# Reading an Interface Residue by Residue: A Nanobody on Peptide Deformylase

The target is bacterial peptide deformylase, the enzyme that removes the formyl group from the first methionine of newly made proteins. The binder is a nanobody, a single antibody domain that makes its contacts mainly through three loops, CDR1, CDR2 and CDR3. The site poses a mixed chemical problem. One edge is a strand rich in acidic residues, another is a loop carrying both a lysine and a glutamate, and between them lie proline, methionine and phenylalanine side chains. A good binder must answer charge with charge while also covering greasy surface.

The structures and the effects described here were all computed from predicted models judged at the interface; none were measured.

Target sequence: MPKNHICLYPDEVLKIRAGEIGNIDLEIIDLAEDMKNIMYTAPGVGLAAPQVGFSRRLILVDPTANKEPGNLTTLINPVIIEQEGSDTDSEMCLSVPEVSVDVPRAERIVVQGVTLEGKEIRIEAEGFLARIFQHEIDHLDGKVILDYASHLKRSIYLKKRKKGKL

Starting nanobody sequence: QVQLQESGGGSVQAGGSLKLSCAASGRISKGMNMGWFRQAPGQDREFVATIYWFGSTEYADSVKGRFTISRDNAKNTGYLQMNSLKPEDTAVYYCAAVVGRASTTEEFYLYWGQGTQVTVSS

Predicted complex (target, then binder):
């Protein structure tokens, strides 16, 4: 059952590999709707199910954060099947508040996955959109942006979390 | 690590125009949204305008139709064209930026400039 808030590092659900979705039932449809509302209220441009406490391979991406309707992508069991280039850029994460981390990503990708209607699709993404997809897919593999930071930066961040000052 | 530097502030008579610039340097994200906020003496800082990385813009009601926000991604510079200025527009104007989050609320902006004074005399 997703909560009204986003799970925060170092919550365990963010550190484990999320399970594949074999059946698109009412629970998955309700999860996707809840995630949409949470993402747009935050607001964010991407959200993965582990971030709302569900260890399942489901992501939402909207590069416009609903400022331009019709740009939401909901993708089940996403897999990057092609990637080109490399670019290092700053990222922020709803689950790792008040920090930005420089993260290397591919400049262009092709992502394959399944829609809520059960249709297999391929999405070509580049630039910032490609970065969003790679960020959300990392969550499905138990990775957060802080994993790309130095050990010192991660340790300092964790101490602040334990003190409740984040 | 993004540094923002405002320029173009100054004094102008009511009805006049000014163009503010915000030069961004450091590691500039392609997903960076740029905004302008202002603070008049004795008041809370308020939203003025923002331009999102995907090109769409938002304006405070108080400046809509008079101010135009734009950006030049090649120069990593944002602009605020301020026309038909009123004494009420007198404030320190701050450039602000954030990656990804599309908002008009100042608490979501991570990077801030030092501010530039705009004075509109009657």
């Amino acid at each position: 059952m997703p909560k009204n808030h986003i799970c925060l590092y170092p919550d365990e659900v963010l550190k484990i590999r999320a399970g594949e979705i074999g059946n698109i039932d009412l629970e998955i449809i309700d999860l996707a709707e809840d995630m949409k509302n949470i993402m747009y209220t935050a607001p964010g441009v991407g959200l993965a199910a582990p971030q709302v406490g569900f260890s399942r391979r489901l992501i939402l991406v909207d590069p416009t954060a609903n400022k331009e309707p019709g740009n939401l992508t909901t993708l089940i069991n996403p897999v990057i099947i092609e990637q080109e280039g490399s670019d290092t850029d700053s990222e922020m994460c709803l689950s790792v508040p008040e920090v930005s981390v420089d993260v290397p990503r591919a400049e262009r990708i092709v992502v394959q996955g399944v829609t809520l209607e059960g249709k297999e699709i391929r999405i070509e993404a580049e630039g910032f959109l490609a970065r969003i997809f790679q960020h959300e897919i990392d969550h499905l593999d138990g990775k957060v942006i802080l994993d790309y930071a130095s050990h010192l930066k991660r340790s300092i961040y964790l101490k602040k979390r334990k003190k409740g000052k984040l | 690590q993004v540094q923002l530097q405002e320029s173009g502030g100054g004094s102008v008579q009511a009805g006049g125009s000014l163009k503010l610039s915000c030069a961004a340097s450091g590691r500039i994200s392609k997903g960076m949204n740029m905004g302008w906020f202002r603070q008049a003496p004795g008041q809370d800082r308020e939203f003025v305008a923002t331009i999102y990385w995907f090109g769409s813009t938002e304006y405070a009601d108080s400046v809509k139709g008079r101010f135009t926000i734009s950006r030049d991604n090649a120069k990593n510079t944002g602009y605020l064209q301020m026309n038909s200025l009123k004494p009420e527009d007198t404030a320190v104007y701050y450039c602000a930026a954030v990656v990804g989050r599309a908002s008009t609320t100042e608490e979501f902006y991570l990077y801030w400039g030092q501010g530039t004074q705009v004075t509109v005399s009657s």

Residues are numbered sequentially along each chain. In the starting model, the nanobody's CDR1 faced the target's acidic strand: Arg27 paired with Asp102, and Ser29 and Lys30 hydrogen-bonded to Asp89. CDR2 covered the target loop around Lys67, with Glu58 forming a salt bridge to that lysine and Trp53 lying against Pro63 and Phe128. CDR3 reached Pro43, Met92 and Phe128. This was the first reference; each design below was compared with the best one so far.

## Lysine 30 to asparagine, tyrosine 52 to arginine, glycine 100 to serine

This triple mutation was expected to hurt badly, so the reference stayed. In the reference, Lys30 in CDR1 hydrogen-bonded through its backbone to the target's Asp89, Tyr52 in CDR2 lay against Lys67, and Gly100 in CDR3 came only lightly near Val45 and Phe128. The new model gave no reliable placement for any of the three replacements. One plausible contributor is arginine 52, which would bring positive charge towards the target's own lysine, but the three mutations cannot be separated.

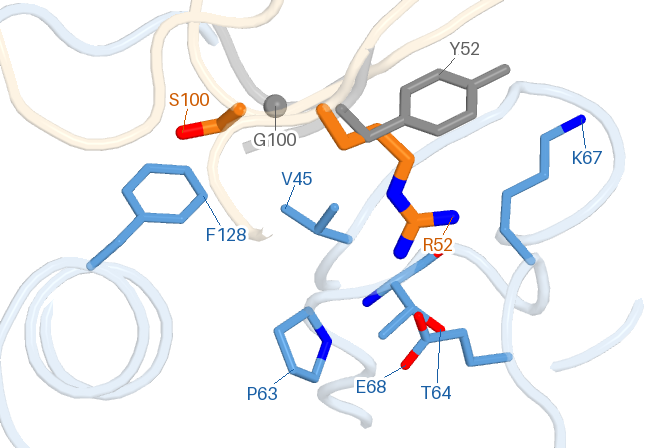
Tyrosine 52 to arginine and glycine 100 to serine, laid onto the earlier design's pose, near the target's Lys67, Val45 and Phe128; old side chains are gray, new ones orange and target residues blue. Here and below, any dashes link polar atoms that lie close in one sampled model; a bond that most other predictions lack is treated as absent in the text.

## Glutamate 58 to isoleucine, glycine 100 to asparagine, tyrosine 111 to phenylalanine

Again the predicted effect was strongly negative, and the reference was kept. Glu58 in CDR2 had formed a salt bridge with the target's Lys67, and Tyr111 in CDR3 had hydrogen-bonded to Ser100. None of the new side chains could be placed with confidence. Isoleucine carries no charge to answer the lysine, which probably contributed, though the design does not show how much each mutation mattered.

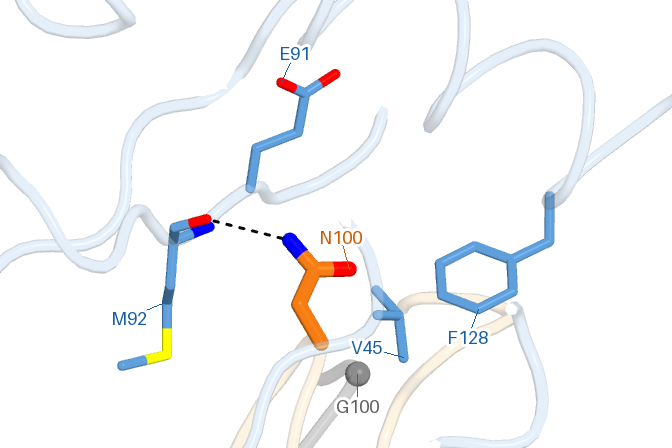
Glycine 100 to asparagine, near the target's Val45, Glu91, Met92 and Phe128.

## Phenylalanine 108 to histidine

This mutation was expected to help, and it became the new reference. Phe108 in CDR3 had rested against the target's Pro43. Histidine kept that contact and added a side-chain hydrogen bond to the backbone of Ala42. Nearby, the binder's Arg101 now touched Leu94 and Ser103 touched Pro43. A likely reason is that histidine is still a flat ring but can also form polar contacts.

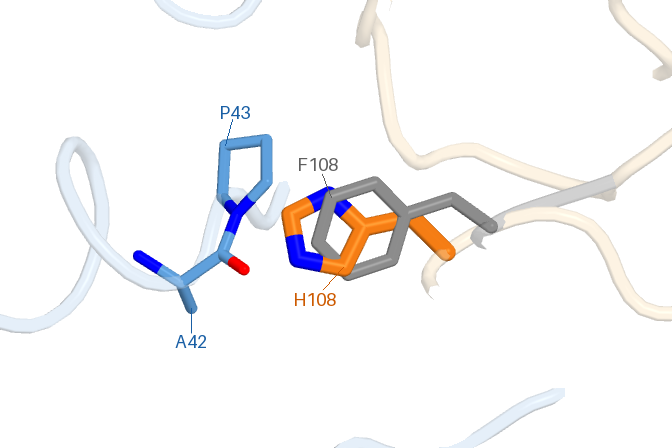
Phenylalanine 108 to histidine, near the target's Ala42 and Pro43.

## Serine 103 to isoleucine

A large loss was predicted here, and the reference did not change. Ser103 in CDR3 touched the target's Pro43, and isoleucine still did. What disappeared was a contact elsewhere: the hydrogen bond from the binder's Arg27 to the backbone of Thr88. The bulkier side chain may have shifted the pose, but the contacts alone do not fully explain so large an effect.

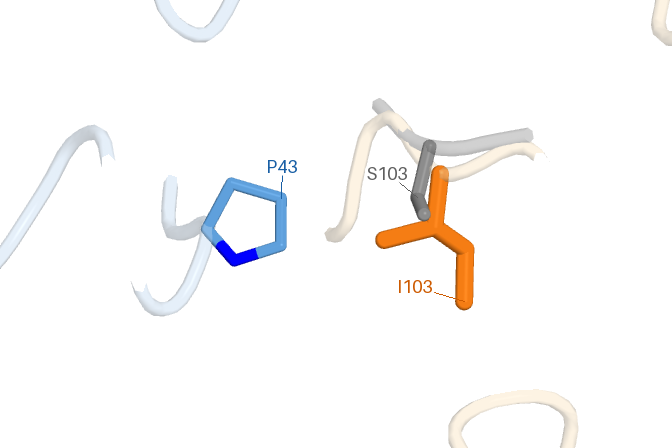
Serine 103 to isoleucine, near the target's Pro43.

## Glycine 31 to leucine

The predicted effect was strongly negative, leaving the reference in place. Gly31 sits in CDR1, where it made only slight contact with the target's Phe128. Leucine is greasy and might seem a fair match for phenylalanine, yet the model could not place it reliably. The inference is one of size: this position seems to have little room for a side chain.

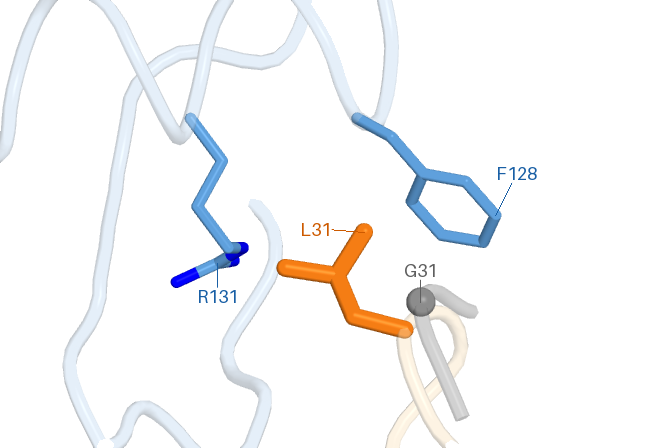
Glycine 31 to leucine, near the target's Phe128 and Arg131.

## Glycine 31 to valine, serine 56 to isoleucine, serine 103 to aspartate

This combination was expected to hurt severely, and it was not carried forward. Before the change, Gly31 barely met the target's Phe128, Ser56 in CDR2 hydrogen-bonded to Glu68, and Ser103 touched Pro43. All three replacements lacked a dependable position in the new model. Valine 31 again adds bulk where glycine had none, which may have contributed, but the blame cannot be divided among the three.

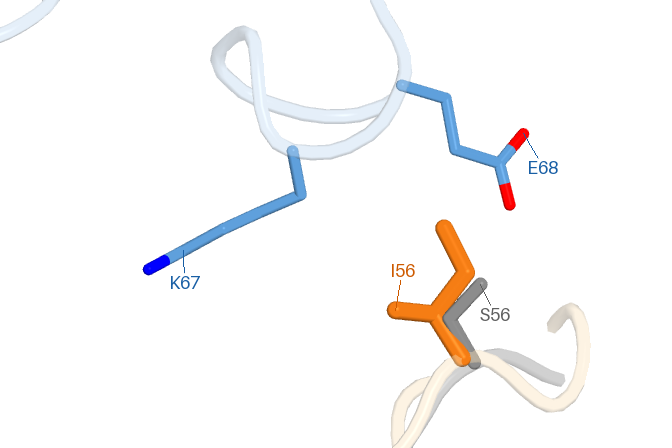
Serine 56 to isoleucine, laid onto the earlier design's pose, near the target's Lys67 and Glu68.

## Valine 98 to alanine

Here the predicted effect was negative, though less drastic, and the reference stood. Val98 in CDR3 lay against the target's Met92; alanine only grazed it. Alanine is smaller, so it probably covered less of the methionine's nonpolar surface.

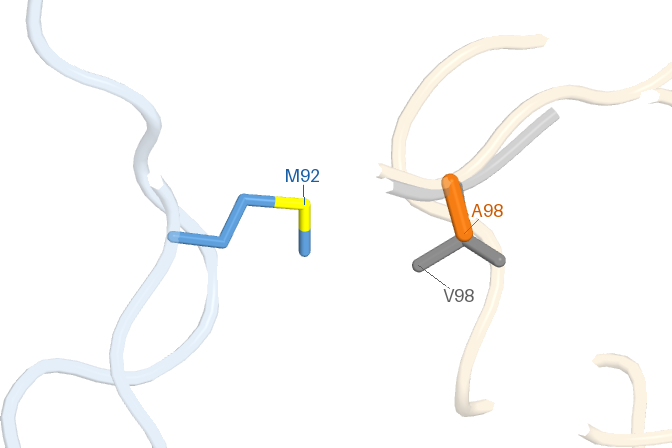
Valine 98 to alanine, near the target's Met92.

## Phenylalanine 54 to histidine

This was expected to hurt a great deal, so the reference remained. Phe54 in CDR2 covered the target's Thr64, Lys67 and Glu68. Histidine kept Thr64 and Glu68 but lost Lys67, and the neighbouring Ser56 lost its hydrogen bond to Glu68. The same swap of ring had helped at position 108, but there histidine gained a hydrogen bond. Here it gained none, and its smaller, more polar ring probably covered the loop less well.

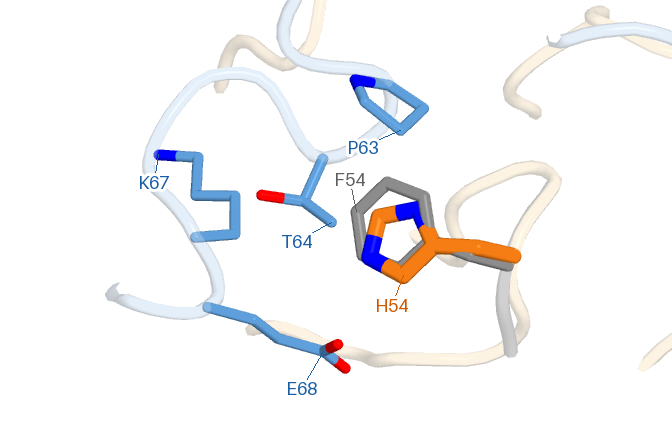
Phenylalanine 54 to histidine, near the target's Pro63, Thr64, Lys67 and Glu68.

## Arginine 101 to glycine

The prediction was a large loss, and the reference was retained. Arg101 in CDR3 used its side chain to hydrogen-bond to the backbone of the target's Ala42 and Pro43, and it also touched Leu94. Glycine only skimmed the nearby loop. New hydrogen bonds appeared from the binder's Ser29 to Asp89 and from Tyr52 to Lys67, while Ala102 lost its contact with Lys67. The gains evidently did not compensate, most likely because glycine has no side chain with which to replace arginine's contacts.

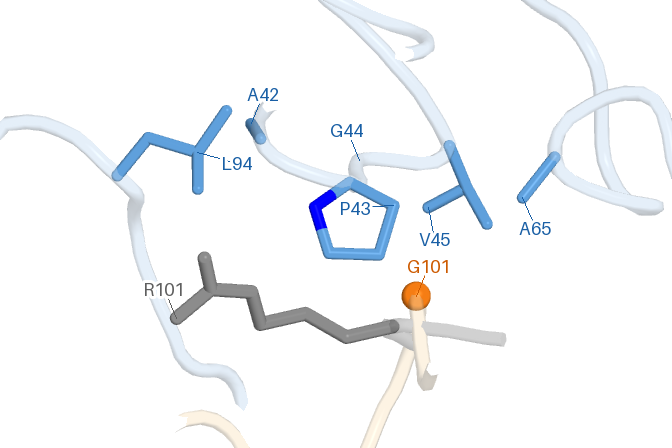
Arginine 101 to glycine, near the target's Ala42, Pro43, Gly44, Val45, Ala65 and Leu94.

## Glutamate 58 to tyrosine

Tyrosine at this position was expected to be much worse, and the reference was unchanged. This design tested position 58 alone. The salt bridge from Glu58 to the target's Lys67 was gone, and tyrosine had no trustworthy placement. Losing the negative charge opposite a lysine is the simplest explanation, and it also fits the earlier design containing isoleucine 58.

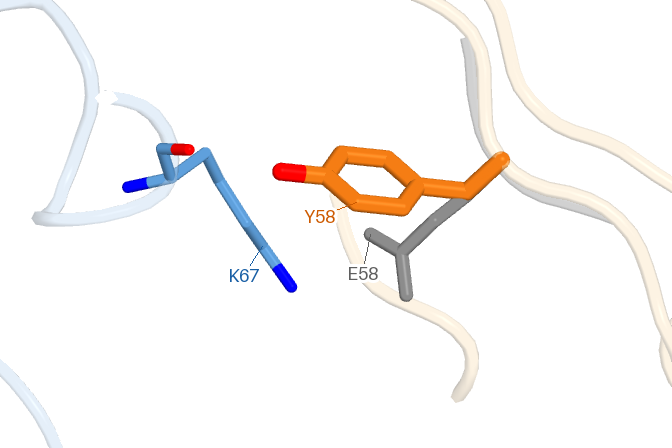
Glutamate 58 to tyrosine, laid onto the earlier design's pose, near the target's Lys67.

## Serine 56 to lysine

Almost no effect was predicted, and the reference was kept. Ser56 had hydrogen-bonded to the target's Glu68. Lysine gave that up, but its side chain hydrogen-bonded to the backbone of Lys67 and lay against that residue. One set of contacts seems to have replaced another, despite the like charges.

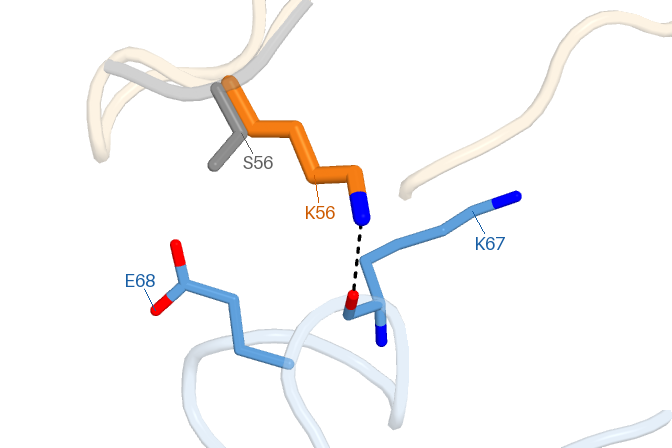
Serine 56 to lysine, near the target's Lys67 and Glu68.

## Glycine 100 to lysine

The predicted effect was strongly negative, and the reference held. Gly100 in CDR3 made only faint contact with the target's Val45 and Phe128, yet lysine there could not be placed reliably. As the only mutation in this design, it suggests that a long, charged side chain does not suit this spot. The earlier combinations with serine and asparagine agree that glycine may be preferred, but do not prove it.

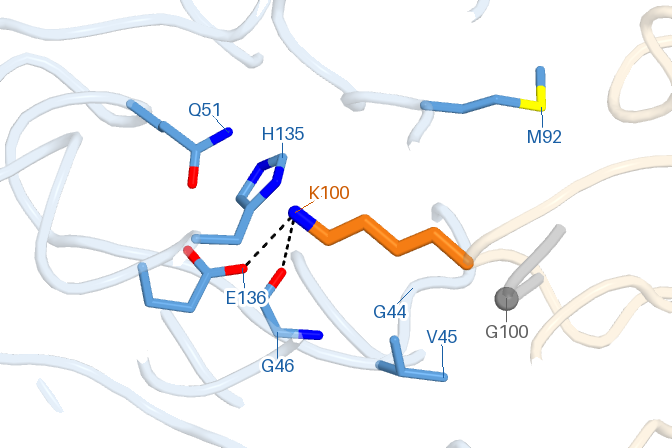
Glycine 100 to lysine, near the target's Gly44, Val45, Gly46, Gln51, Met92, His135 and Glu136.

## Tyrosine 111 to histidine

This mutation was predicted to be neutral, and the reference was not replaced. Tyr111 near the end of CDR3 hydrogen-bonded to the target's Ser100; histidine lost that bond and only brushed the serine. The bond therefore appears to contribute little to the predicted binding.

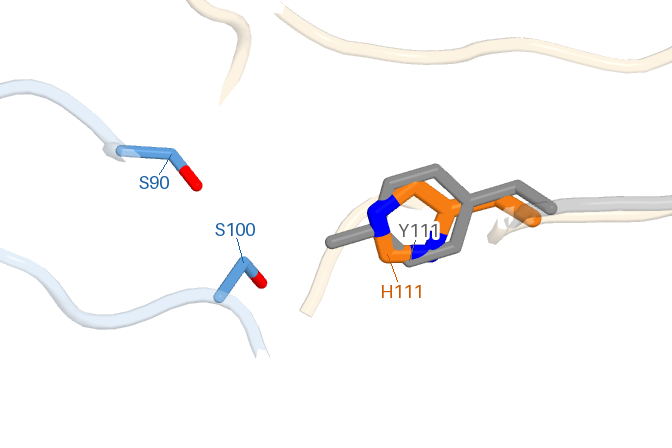
Tyrosine 111 to histidine, near the target's Ser90 and Ser100.

## Valine 99 to isoleucine

An improvement was predicted, and this design became the new reference. Val99 in CDR3 lay against the target's Met92 and Phe128. Isoleucine kept both and also reached Ser90. The slightly larger nonpolar side chain probably filled the space beside the methionine and phenylalanine better.

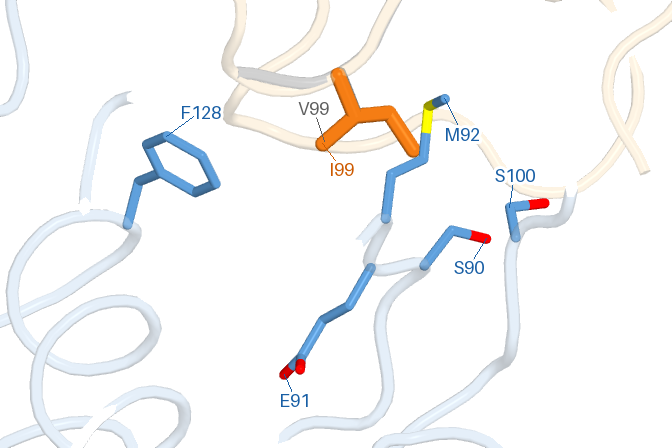
Valine 99 to isoleucine, near the target's Ser90, Glu91, Met92, Ser100 and Phe128.

## Lysine 30 to leucine, serine 56 to alanine, alanine 102 to proline

Together these mutations were expected to help, and the design became the new reference. Lys30 lost its salt bridge to the target's Asp87, but leucine kept the backbone hydrogen bond to Asp89 and touched Gly127. Alanine 56 gave up the hydrogen bond to Glu68. Proline 102 covered Val45 and Ala65 as well as Lys67, where alanine had met only the lysine. The wider nonpolar contact may account for the gain, but no single mutation can be credited.

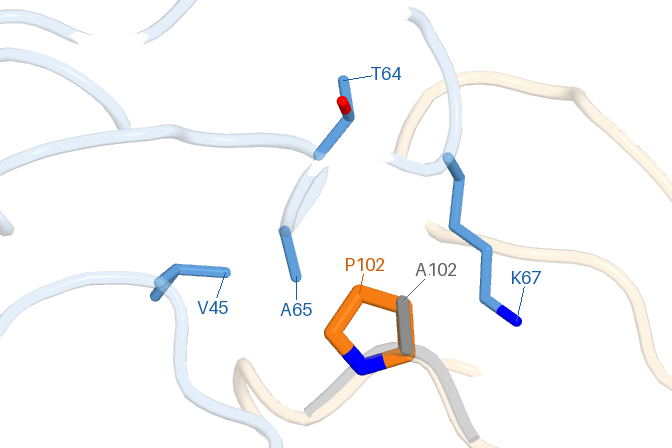
Alanine 102 to proline, near the target's Val45, Thr64, Ala65 and Lys67.

## Serine 29 to leucine

The predicted effect was strongly negative, so the reference stayed. Ser29 in CDR1 hydrogen-bonded to the target's Asp89. Leucine barely reached that residue, and its nonpolar side chain cannot form such a bond, which probably explains the loss.

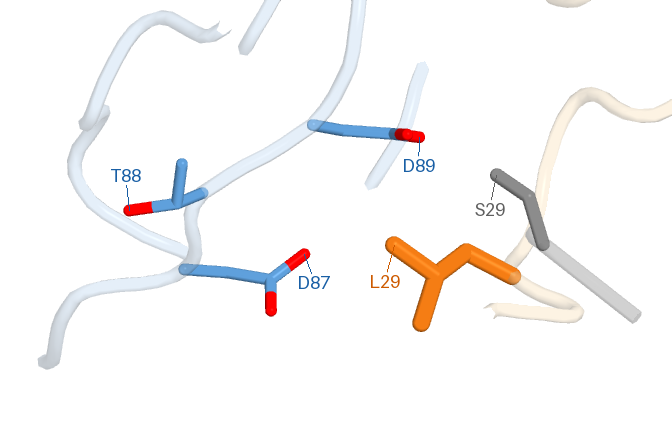
Serine 29 to leucine, with the old binder laid onto the new pose, near the target's Asp87, Thr88 and Asp89.

## Arginine 27 to histidine, tyrosine 52 to arginine, arginine 101 to phenylalanine

This set was expected to hurt badly, and the reference was kept. Arg27 had formed salt bridges with the target's Asp87 and Asp89, Tyr52 had covered Lys67, and Arg101 had held the backbone of Ala42 and Pro43. None of the replacements settled into a reliable position. Phenylalanine 101 cannot make arginine's side-chain hydrogen bonds, a likely contributor that fits the glycine result, but the three effects remain entangled.

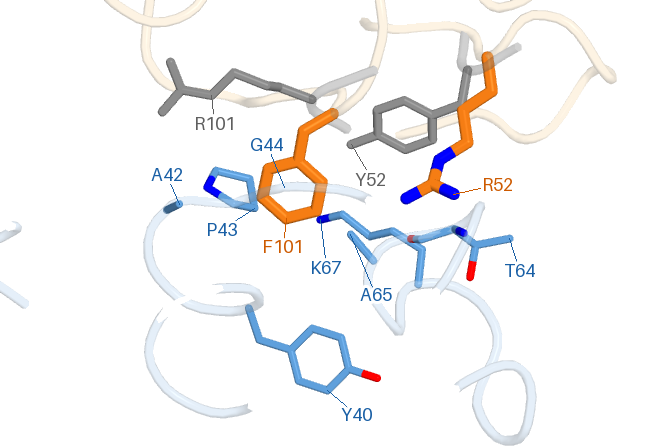
Arginine 101 to phenylalanine and tyrosine 52 to arginine, laid onto the earlier design's pose, near the target's Ala42, Pro43 and Lys67.

## The best design

The overall best was the design with leucine 30, alanine 56, isoleucine 99, proline 102 and histidine 108. It was predicted to be a large improvement over the starting nanobody.

Final nanobody sequence: QVQLQESGGGSVQAGGSLKLSCAASGRISLGMNMGWFRQAPGQDREFVATIYWFGATEYADSVKGRFTISRDNAKNTGYLQMNSLKPEDTAVYYCAAVIGRPSTTEEHYLYWGQGTQVTVSS

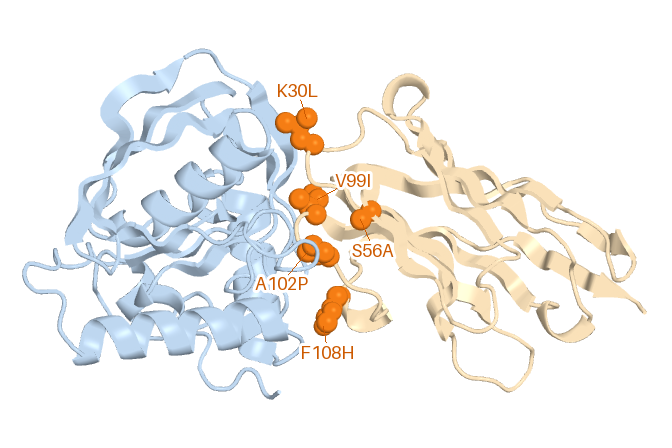
The whole final complex, with the target in pale blue, the binder in pale orange and the side chains that differ from the start as orange spheres.

## What this target wants from a binder

The predictions favor a binder that matches each part of the site with its own chemistry. Against the acidic strand, CDR1 should keep a small polar residue at 29, where serine meets Asp89. Arginine 27 is worth keeping for its salt bridges to Asp87 and Asp89, although it was only changed alongside others. Position 30 can be nonpolar, at least in the company of the other changes.

Around the target's Lys67, CDR2 should keep a negative charge at 58 and a large aromatic ring at 54. Tyrosine 52 is best left alone, since both designs with arginine there fared badly, though never in isolation. Position 56 is forgiving: lysine was neutral, and alanine was part of an improvement.

In CDR3, arginine 101 should stay for its grip on the backbone of Ala42 and Pro43, and histidine 108 adds to that hold. Positions 98 and 99 want branched nonpolar side chains against Met92, with isoleucine favored at 99. Proline 102 looks promising but untested alone, while position 111 tolerates change.

The main things to avoid are leucine at 31, lysine at 100 and isoleucine at 103; other replacements at these positions also failed, but only in combinations. Light contact with the target did not mean freedom to change: the two glycines barely touched it, yet the predictions favor leaving both as they are.